Student: An arginine sits on a strand of the target, acireductone dioxygenase from Cryptococcus neoformans, in a site that mixes charged and aromatic side chains. What does a nanobody need to fit there?

The target sequence is: MKAYIYDDKPGDQRLPHDTGIDIPEPTLAKLGVVYQRIPIDSEGAWESKIDEFAKERGYKNRDRITVTREGLGEAYEEKIKSFFDEHLHEDEEIRYILAGSGYFDIRGAEGVHEEQWIRIALEAGDLIVLPAGIYHRFTVDSANTITAMRLFQDEPKWTPYSRKADGTDKLGSRDKYLETVRVGVTA

The starting nanobody is: QLQLQESGPGLVKPSETLSLTCTVSGGSVLSGDAAWGWIRQPPGKGLEWIGDIYFDRETNYNPSLENRVTISVDTSKNQFSLKLSSVTAADTAVYYCARRRLGWEGSGGYDVRGQGTLVTVSS

Co-folded model of the target and the binder:
């Protein structure tokens, strides 16, 4: 898994935007990001490992999402722009990459690259959990294709709260996230 | 505005097949960013997921029901359907059809649901 500081330059969101400043996994863990590598083997052992991960964390439901130009048709460009709006959720977001590639961008917090964008390059076999209250966004890369398993708790709070909207910074889940990062308990 | 409407018999005899149809209006069952599902609520109990059918006709069924369930789509009528074979009194419930939006972000649950139809299994 590769992560780095995003360059903040204008242009196509699907380009790498790589400053060359790498971000190690322990730093992502301080921001509450959970990462695990579960390679997709031809024998299917990855399925059992995903089941164990889901059971341990109480994820009771799952589905499959493919983001491609073919699958989204004429709506493709509008849809990929919408995924790139900076937002947070009041529940964690879990993705296991089955095929293709893309980027999660996450915001640094006080003491850990505050307000910088960190870009996480996703590829098949990557399992990532973003904590409730973290500001983030998603994009495909220039290959314009990614397939992921989405994992869910039984009654998730799915509403995306745009950072541009009034009141998002005042949500209790946002305050709880920031306190967790400050004390370093979730890393 | 997307709307879903269940139709079918409200009374089914034991051992027969329960058959329901969901008519989709204001949208298409061929939409590549949606899955189409059936759920039910037995009297006095919580909701039970039955299964989904995806744009490419792949299905995903509740393992406890999979031997008795068939979900299919009729693109010419913009409908999808449920068949549940060998019913018993335990299959009496309010049945709902529903749409699940498939996207990178957003709900993993159903965002549009029909009003529901009561199906009673009785002699």
């Amino acid at each position: 898994m590769k992560a780095y500081i995003y360059d903040d330059k204008p242009g196509d969101q699907r380009l790498p935007h790589d400053t060359g400043i790498d971000i190690p996994e322990p730093t992502l863990a301080k921001l509450g990001v959970v990462y695990q590598r579960i390679p997709i083997d031809s024998e299917g052992a990855w399925e059992s490992k995903i089941d164990e991960f889901a059971k341990e964390r109480g994820y009771k439901n799952r589905d499959r999402i493919t983001v491609t130009r073919e699958g989204l048709g004429e709506a493709y460009e509008e849809k990929i722009k919408s995924f790139f709006d900076e937002h947070l959720h009041e529940d964690e977001e879990i993705r296991y990459i089955l095929a293709g590639s893309g980027y999660f961008d996450i915001r640094g917090a006080e003491g850990v690259h505050e307000e910088q964008w960190i870009r996480i390059a996703l590829e098949a076999g990557d399992l990532i959990v973003l904590p409730a209250g973290i500001y983030h966004r998603f994009t495909v890369d220039s290959a314009n294709t990614i397939t992921a398993m989405r994992l869910f708790q039984d009654e998730p709070k799915w509403t995306p709260y745009s950072r541009k909207a009034d009141g998002t910074d005042k949500l209790g889940s946002r305050d709880k996230y920031l306190e967790t990062v400050r004390v370093g308990v979730t890393a | 505005q997307l709307q879903l409407q269940e139709s079918g018999p409200g009374l089914v005899k034991p051992s027969e097949t329960l058959s329901l149809t969901c008519t989709v209006s204001g949208g298409s069952v061929l939409s590549g960013d949606a899955a189409w599902g059936w759920i039910r609520q037995p009297p006095g109990k919580g909701l039970e997921w039955i299964g989904d059918i995806y744009f490419d006709r792949e299905t995903n069924y509740n393992p406890s029901l999979e031997n008795r369930v068939t979900i299919s789509v009729d693109t010419s009528k913009n409908q999808f359907s449920l068949k549940l074979s060998s019913v018993t009194a335990a299959d009496t419930a309010v049945y709902y059809c529903a749409r699940r939006r498939l996207g990178w972000e957003g709900s993993g649950g159903y965002d549009v649901r029909g009003q529901g139809t009561l199906v009673t299994v009785s002699s």

Tutor: Every structure and outcome here is computed, so better and worse refer to predicted interfaces rather than measured affinities. That arginine is the target's Arg150. Numbering runs sequentially along each chain, without an antibody scheme. We compare each variant with the baseline, the best design so far.

Student: What does W104F do in the binder's CDR3?

Tutor: The starting design has no reliable placement on the target, so Trp104 has no contacts we can trust. The variant is predicted to bind worse and is dropped. Its placement is also uncertain, leaving the cost of the smaller ring unexplained.

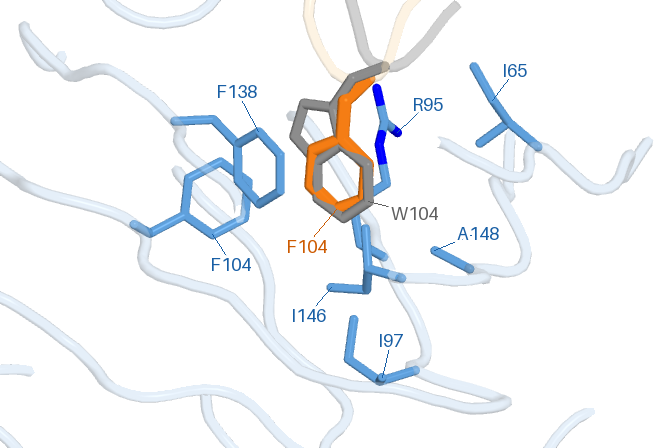
W104F, with the old side chain gray, the new one orange, and target residues including Ile65, Arg95 and Phe138 blue. Throughout, dashed lines are the polar contacts of just the one model drawn; the discussion ignores those that don't recur across predictions.

Student: And Y54E, in CDR2?

Tutor: Tyr54's partners are likewise unknown. This variant is expected to be a weaker binder. An acid replaces an aromatic ring, but there is no dependable pose to show why that matters.

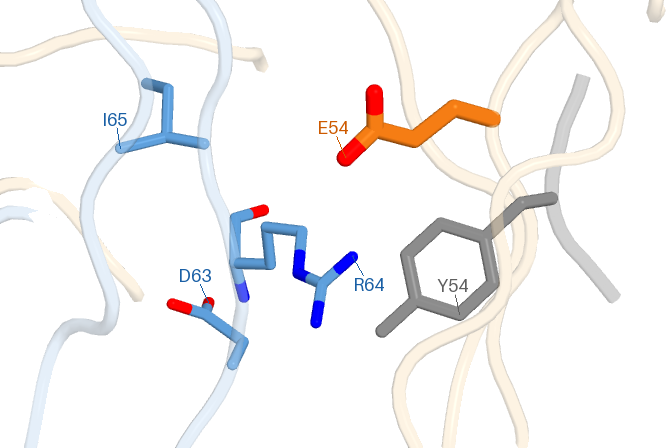
Y54E beside target Asp63, Arg64 and Ile65.

Student: What about E58D in CDR2 with G103F in CDR3?

Tutor: Neither original residue can be placed against the target. Predicted binding is about the same, so the starting design stays. With the shorter acid and added ring, the pose remains unsettled.

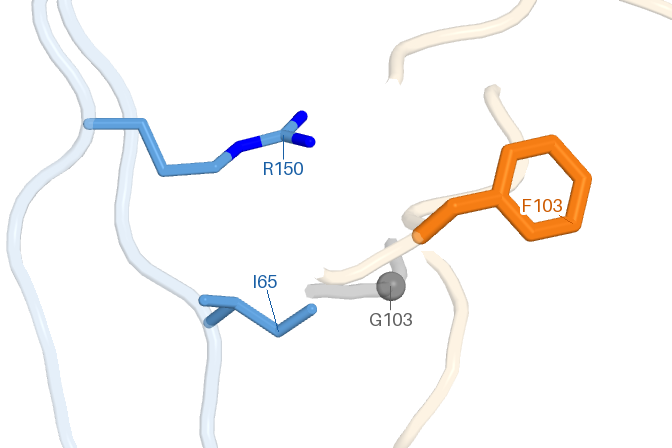
G103F with target Ile65 and Arg150.

Student: How does S107Q fare in CDR3?

Tutor: Ser107 has no established partner. The variant is predicted to bind about as well as the baseline, and the longer polar side chain brings no clear docking arrangement.

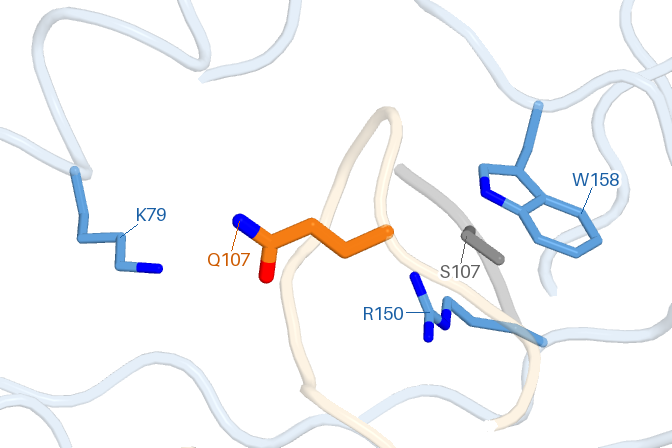
S107Q with target Lys79, Arg150 and Trp158.

Student: Suppose G103F comes with A35Y, in CDR1?

Tutor: Contacts for Ala35 and Gly103 are uncertain. Expected binding hardly changes, and the extra aromatic rings leave the placement unresolved.

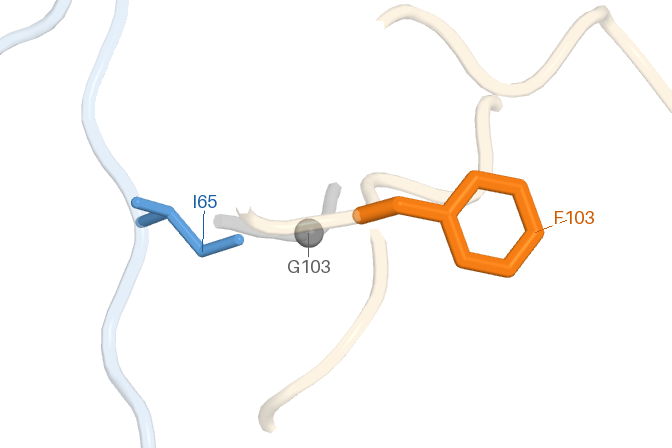
G103F beside target Ile65.

Student: And E105Q with S107L, both in CDR3?

Tutor: We cannot say what Glu105 or Ser107 touches. The variant is predicted to bind more weakly. It still lacks a trustworthy pose, and the lost charge cannot be separated from the added leucine.

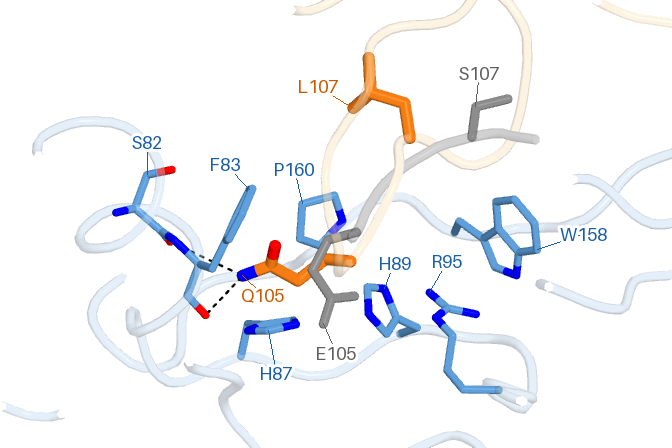
E105Q and S107L with target residues including His87, His89 and Trp158.

Student: What happens with F55Y in CDR2 plus S107P?

Tutor: Phe55 and Ser107 also lack reliable contacts. This variant is predicted to bind better and becomes the baseline. It has a credible pose, in which Tyr55 hydrogen bonds to the backbone of target Thr66 and rests against Gly71 and Leu72. The binder's Pro107 lies against target Phe152 and Trp158. The new hydroxyl may anchor CDR2 while proline restrains CDR3, but neither mutation can take sole credit.

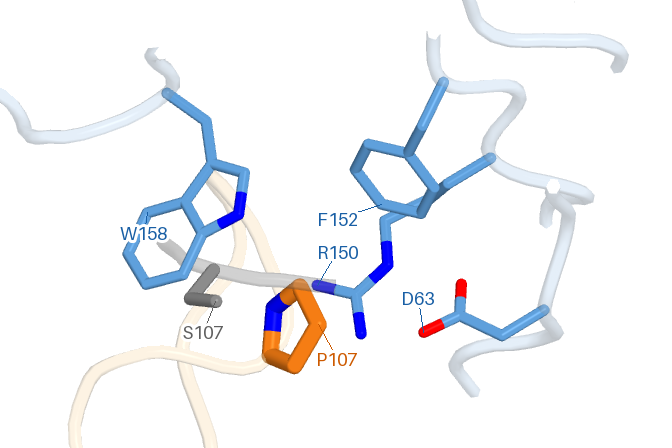
S107P with target Asp63, Arg150, Phe152 and Trp158.

Student: What about G103H and G106S in CDR3?

Tutor: Both glycines hydrogen bond through their backbones to target Arg150. The variant is predicted to bind far more tightly, and both mutations carry forward. Those backbone bonds persist, while His103 adds a hydrogen bond to target Ser82 and packs against Phe83.

Elsewhere, the binder's Gly32 gains a backbone bond with target Gly71, and its Tyr54 meets target Asp63 and Arg64, although its Asp33 and Asn60 lose contacts. Replacing flexible glycines may steady the loop around the arginine, but their individual contributions are unknown.

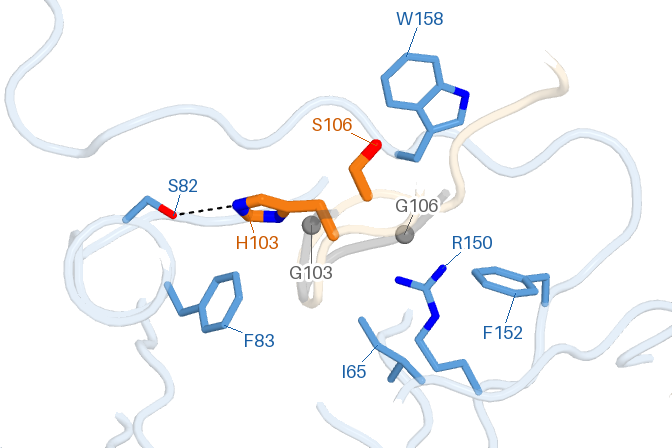
G103H and G106S with target residues including Ser82, Phe83 and Arg150.

Student: How does L102S do in the same loop?

Tutor: Leu102 sits against Ile65, on a target strand. The variant is expected to be a far weaker binder, so leucine stays. Serine still touches that isoleucine, but its small polar side chain probably covers the hydrophobic surface poorly. Contacts shift elsewhere too: the binder's Tyr54 leaves target Asp63 and its Tyr55 leaves target Gly71. New hydrogen bonds from the binder's Ser31 and Glu105 apparently do not compensate.

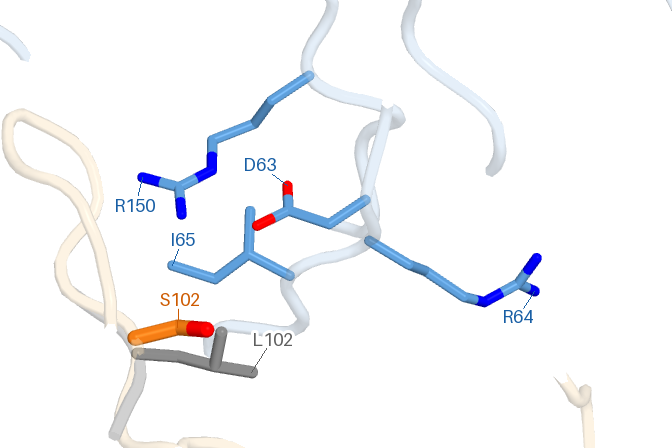
L102S with target Asp63, Arg64, Ile65 and Arg150.

Student: And G32A, in CDR1?

Tutor: Gly32 shares a backbone-to-backbone hydrogen bond with target Gly71. With alanine, the design is predicted to bind more tightly and becomes the baseline. Ala32 keeps the bond and adds packing against Gly71 and Leu72 in that target loop. Its methyl group plausibly fills a small space without disturbing the backbone pairing.

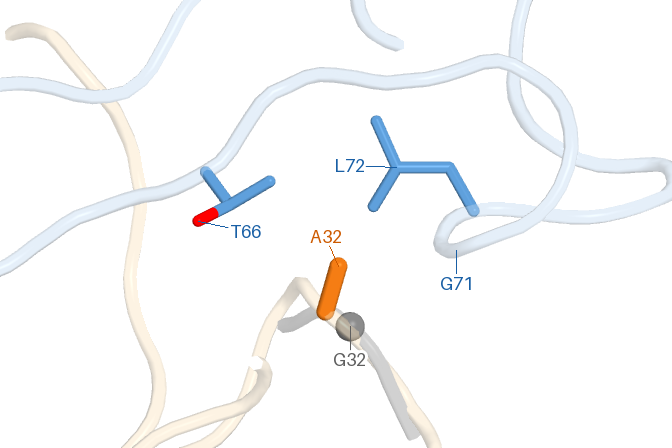
G32A with target Thr66, Gly71 and Leu72.

Student: What does E58G do in CDR2?

Tutor: Glu58 lies against target Arg64. This variant is expected to be a stronger binder, and Gly58 is kept. Glycine only grazes the arginine, while the binder's Asp56 gains contact with target Thr147. Removing the side chain may let CDR2 settle differently, though the local contacts alone do not explain the gain.

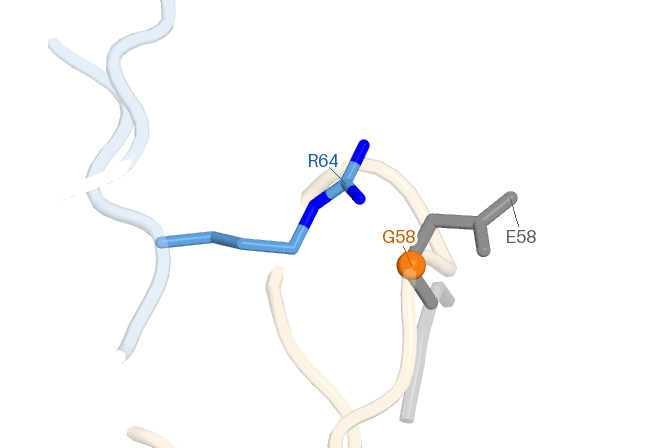
E58G beside target Arg64.

Student: What about H103L together with S106G?

Tutor: In this baseline, His103 and Ser106 each make a backbone hydrogen bond to target Arg150, and the histidine's earlier side-chain contacts are no longer seen. The pair is predicted to bind worse and is set aside. Leu103 keeps its bond, but Gly106 only brushes target Arg150 and Trp158. The binder's Asp33 also loses its salt bridge to target Lys79. A shift in seating could be responsible, though we cannot blame either mutation alone.

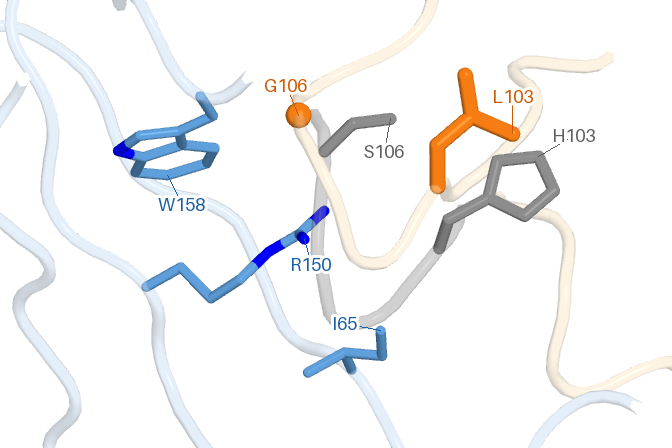
H103L and S106G with target Ile65, Arg150 and Trp158.

Student: And H103S with S31A in CDR1?

Tutor: His103 has its backbone bond to target Arg150, and the binder's Ser31 scarcely reaches target Gly71. Predicted binding is essentially unchanged, so the baseline stands. Ser103 preserves the bond and Ala31 remains peripheral, suggesting that the histidine ring is dispensable here. The binder's Leu102 loses its packing against target Ile65 without an overall penalty, so that contact may be only part of leucine's value.

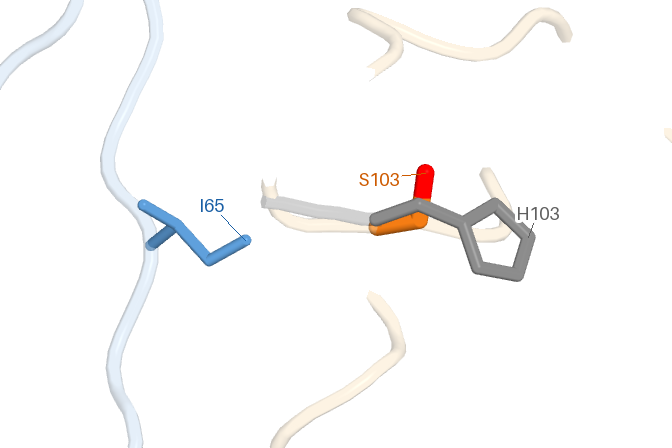
H103S beside target Ile65.

Student: What happens with W104V?

Tutor: The binder's Trp104 occupies a pocket formed by the target's Ile65, Val67, Phe83, Arg95, Phe104, Phe138, Ile146 and Ala148. Its backbone hydrogen bonds to target Arg95 and Arg150. With valine, the design is predicted to bind more weakly, so tryptophan stays. Valine keeps only the packing against Ile65 and Phe83 and the bond to Arg150. Although hydrophobic, it is probably too short to fill this pocket.

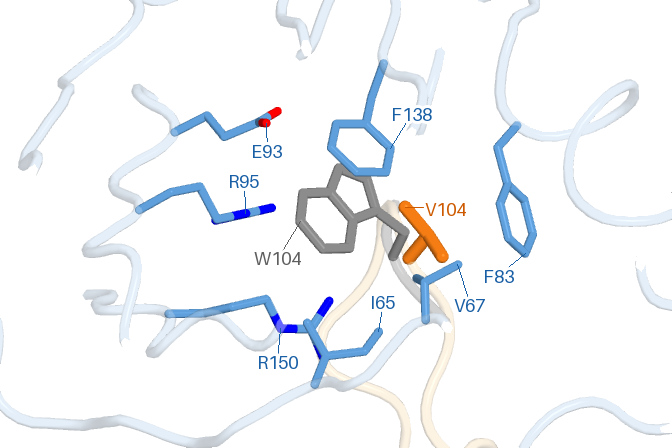
W104V with target residues including Ile65, Phe83, Arg95 and Phe138.

Student: How about S31A paired with E105N?

Tutor: Ser31 is at the fringe of target Gly71. The binder's Glu105 hydrogen bonds to target His87 and His89 and packs against them and Pro160, but lies near the target's similarly charged Glu93. The variant is predicted to bind about equally well and is not adopted. Ala31 stays marginal. Asn105 touches target His87 and Pro160 and bonds to the backbone of Ser82 instead. That bond, with relief from charge repulsion, may offset the lost histidine bonds.

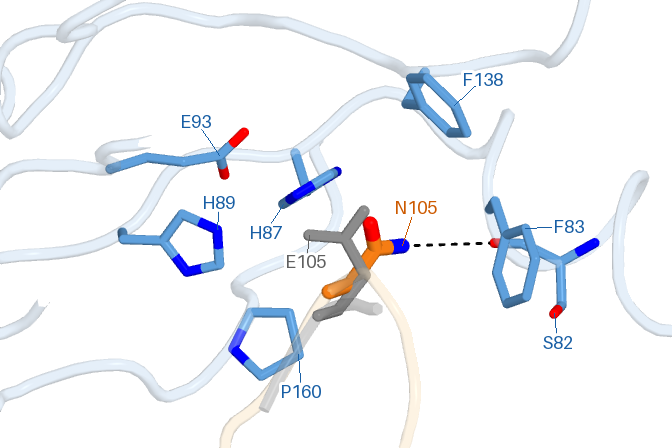
E105N with target residues including Ser82, His87, His89 and Glu93.

Student: What about S106G with P107S?

Tutor: Ser106 has its backbone bond to target Arg150, while the binder's Pro107 rests on target Phe152 and Trp158. Expected binding is much the same, leaving the baseline in place. Ser107 touches only the tryptophan, and the binder's Trp104 loses its bond to Arg150. Gly106 keeps its own bond this time, so glycine's effect there seems to depend on its neighbours.

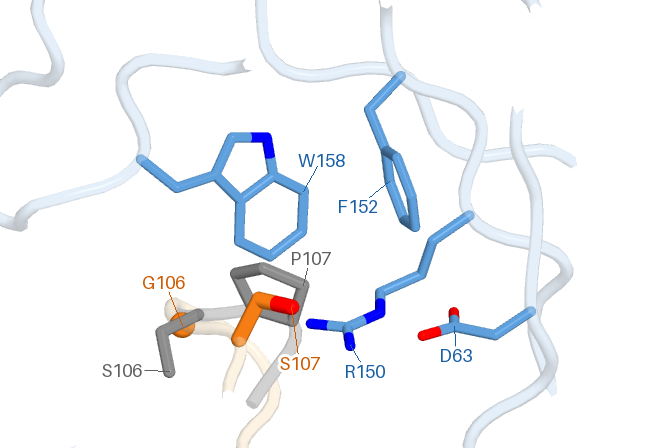
P107S and S106G with target Asp63, Arg150, Phe152 and Trp158.

Student: And S106W?

Tutor: Ser106 meets target Arg150 through its backbone. The variant is predicted to bind neither better nor worse, so serine remains. Trp106 keeps the bond and reaches target Thr159 and Pro160, while the binder's Pro107 loses contact with target Phe152. There appears to be room for bulk, with gains and losses roughly cancelling.

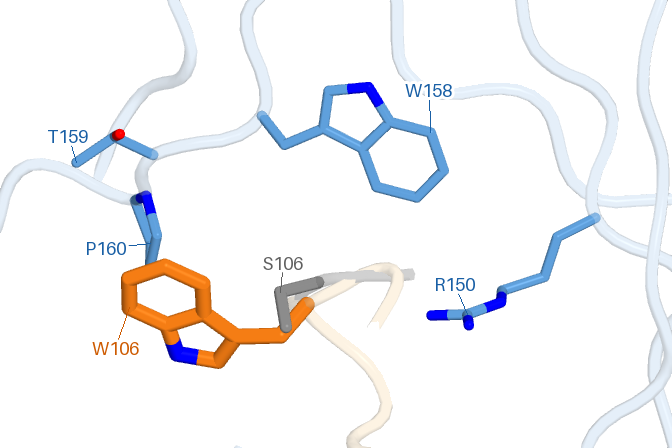
S106W with target Arg150, Trp158, Thr159 and Pro160.

Student: Which design comes out best overall?

Tutor: The one carrying G32A, F55Y, E58G, G103H, G106S and S107P. It is predicted to bind far better than the starting nanobody, with a confidently modelled interface.

Its sequence is: QLQLQESGPGLVKPSETLSLTCTVSGGSVLSADAAWGWIRQPPGKGLEWIGDIYYDRGTNYNPSLENRVTISVDTSKNQFSLKLSSVTAADTAVYYCARRRLHWESPGGYDVRGQGTLVTVSS

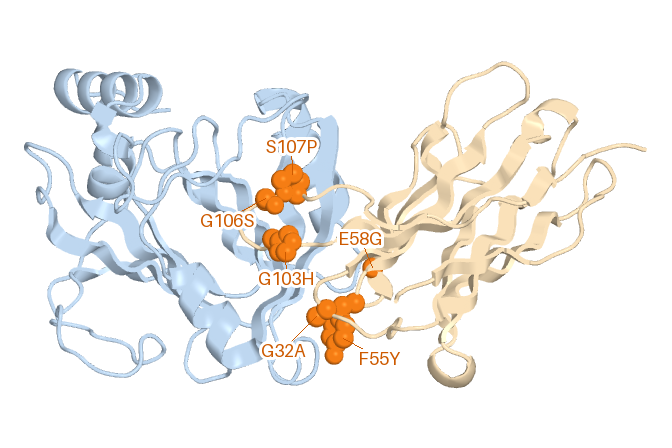
The whole final complex, with the target pale blue, the binder pale orange, and side chains that differ from the start as orange spheres.

Student: So what does this target want from a binder?

Tutor: The predictions favor a CDR3 with hydrophobic leucine at 102, a large tryptophan at 104 filling the pocket, and a backbone that hydrogen bonds to target Arg150 from positions 103, 104 and 106. The surrounding side chains have more freedom: histidine or serine at 103, polar glutamate or asparagine at 105, and serine or even tryptophan at 106. Proline at 107 suits target Phe152 and Trp158, though serine is tolerated alongside Gly106.

Outside CDR3, they favor a small alanine at 32 against the target's Gly71 and Leu72, tyrosines at 54 and 55, and glycine at 58. The binder's Asp33, Asp56 and Arg100 form modelled salt bridges with target Lys79, Arg64 and Asp63 respectively, although no variant tests them directly.

The predictions argue most strongly against serine at 102. They also discourage shrinking Trp104, putting glutamate at 54, pairing Leu103 with Gly106, and pairing Gln105 with Leu107.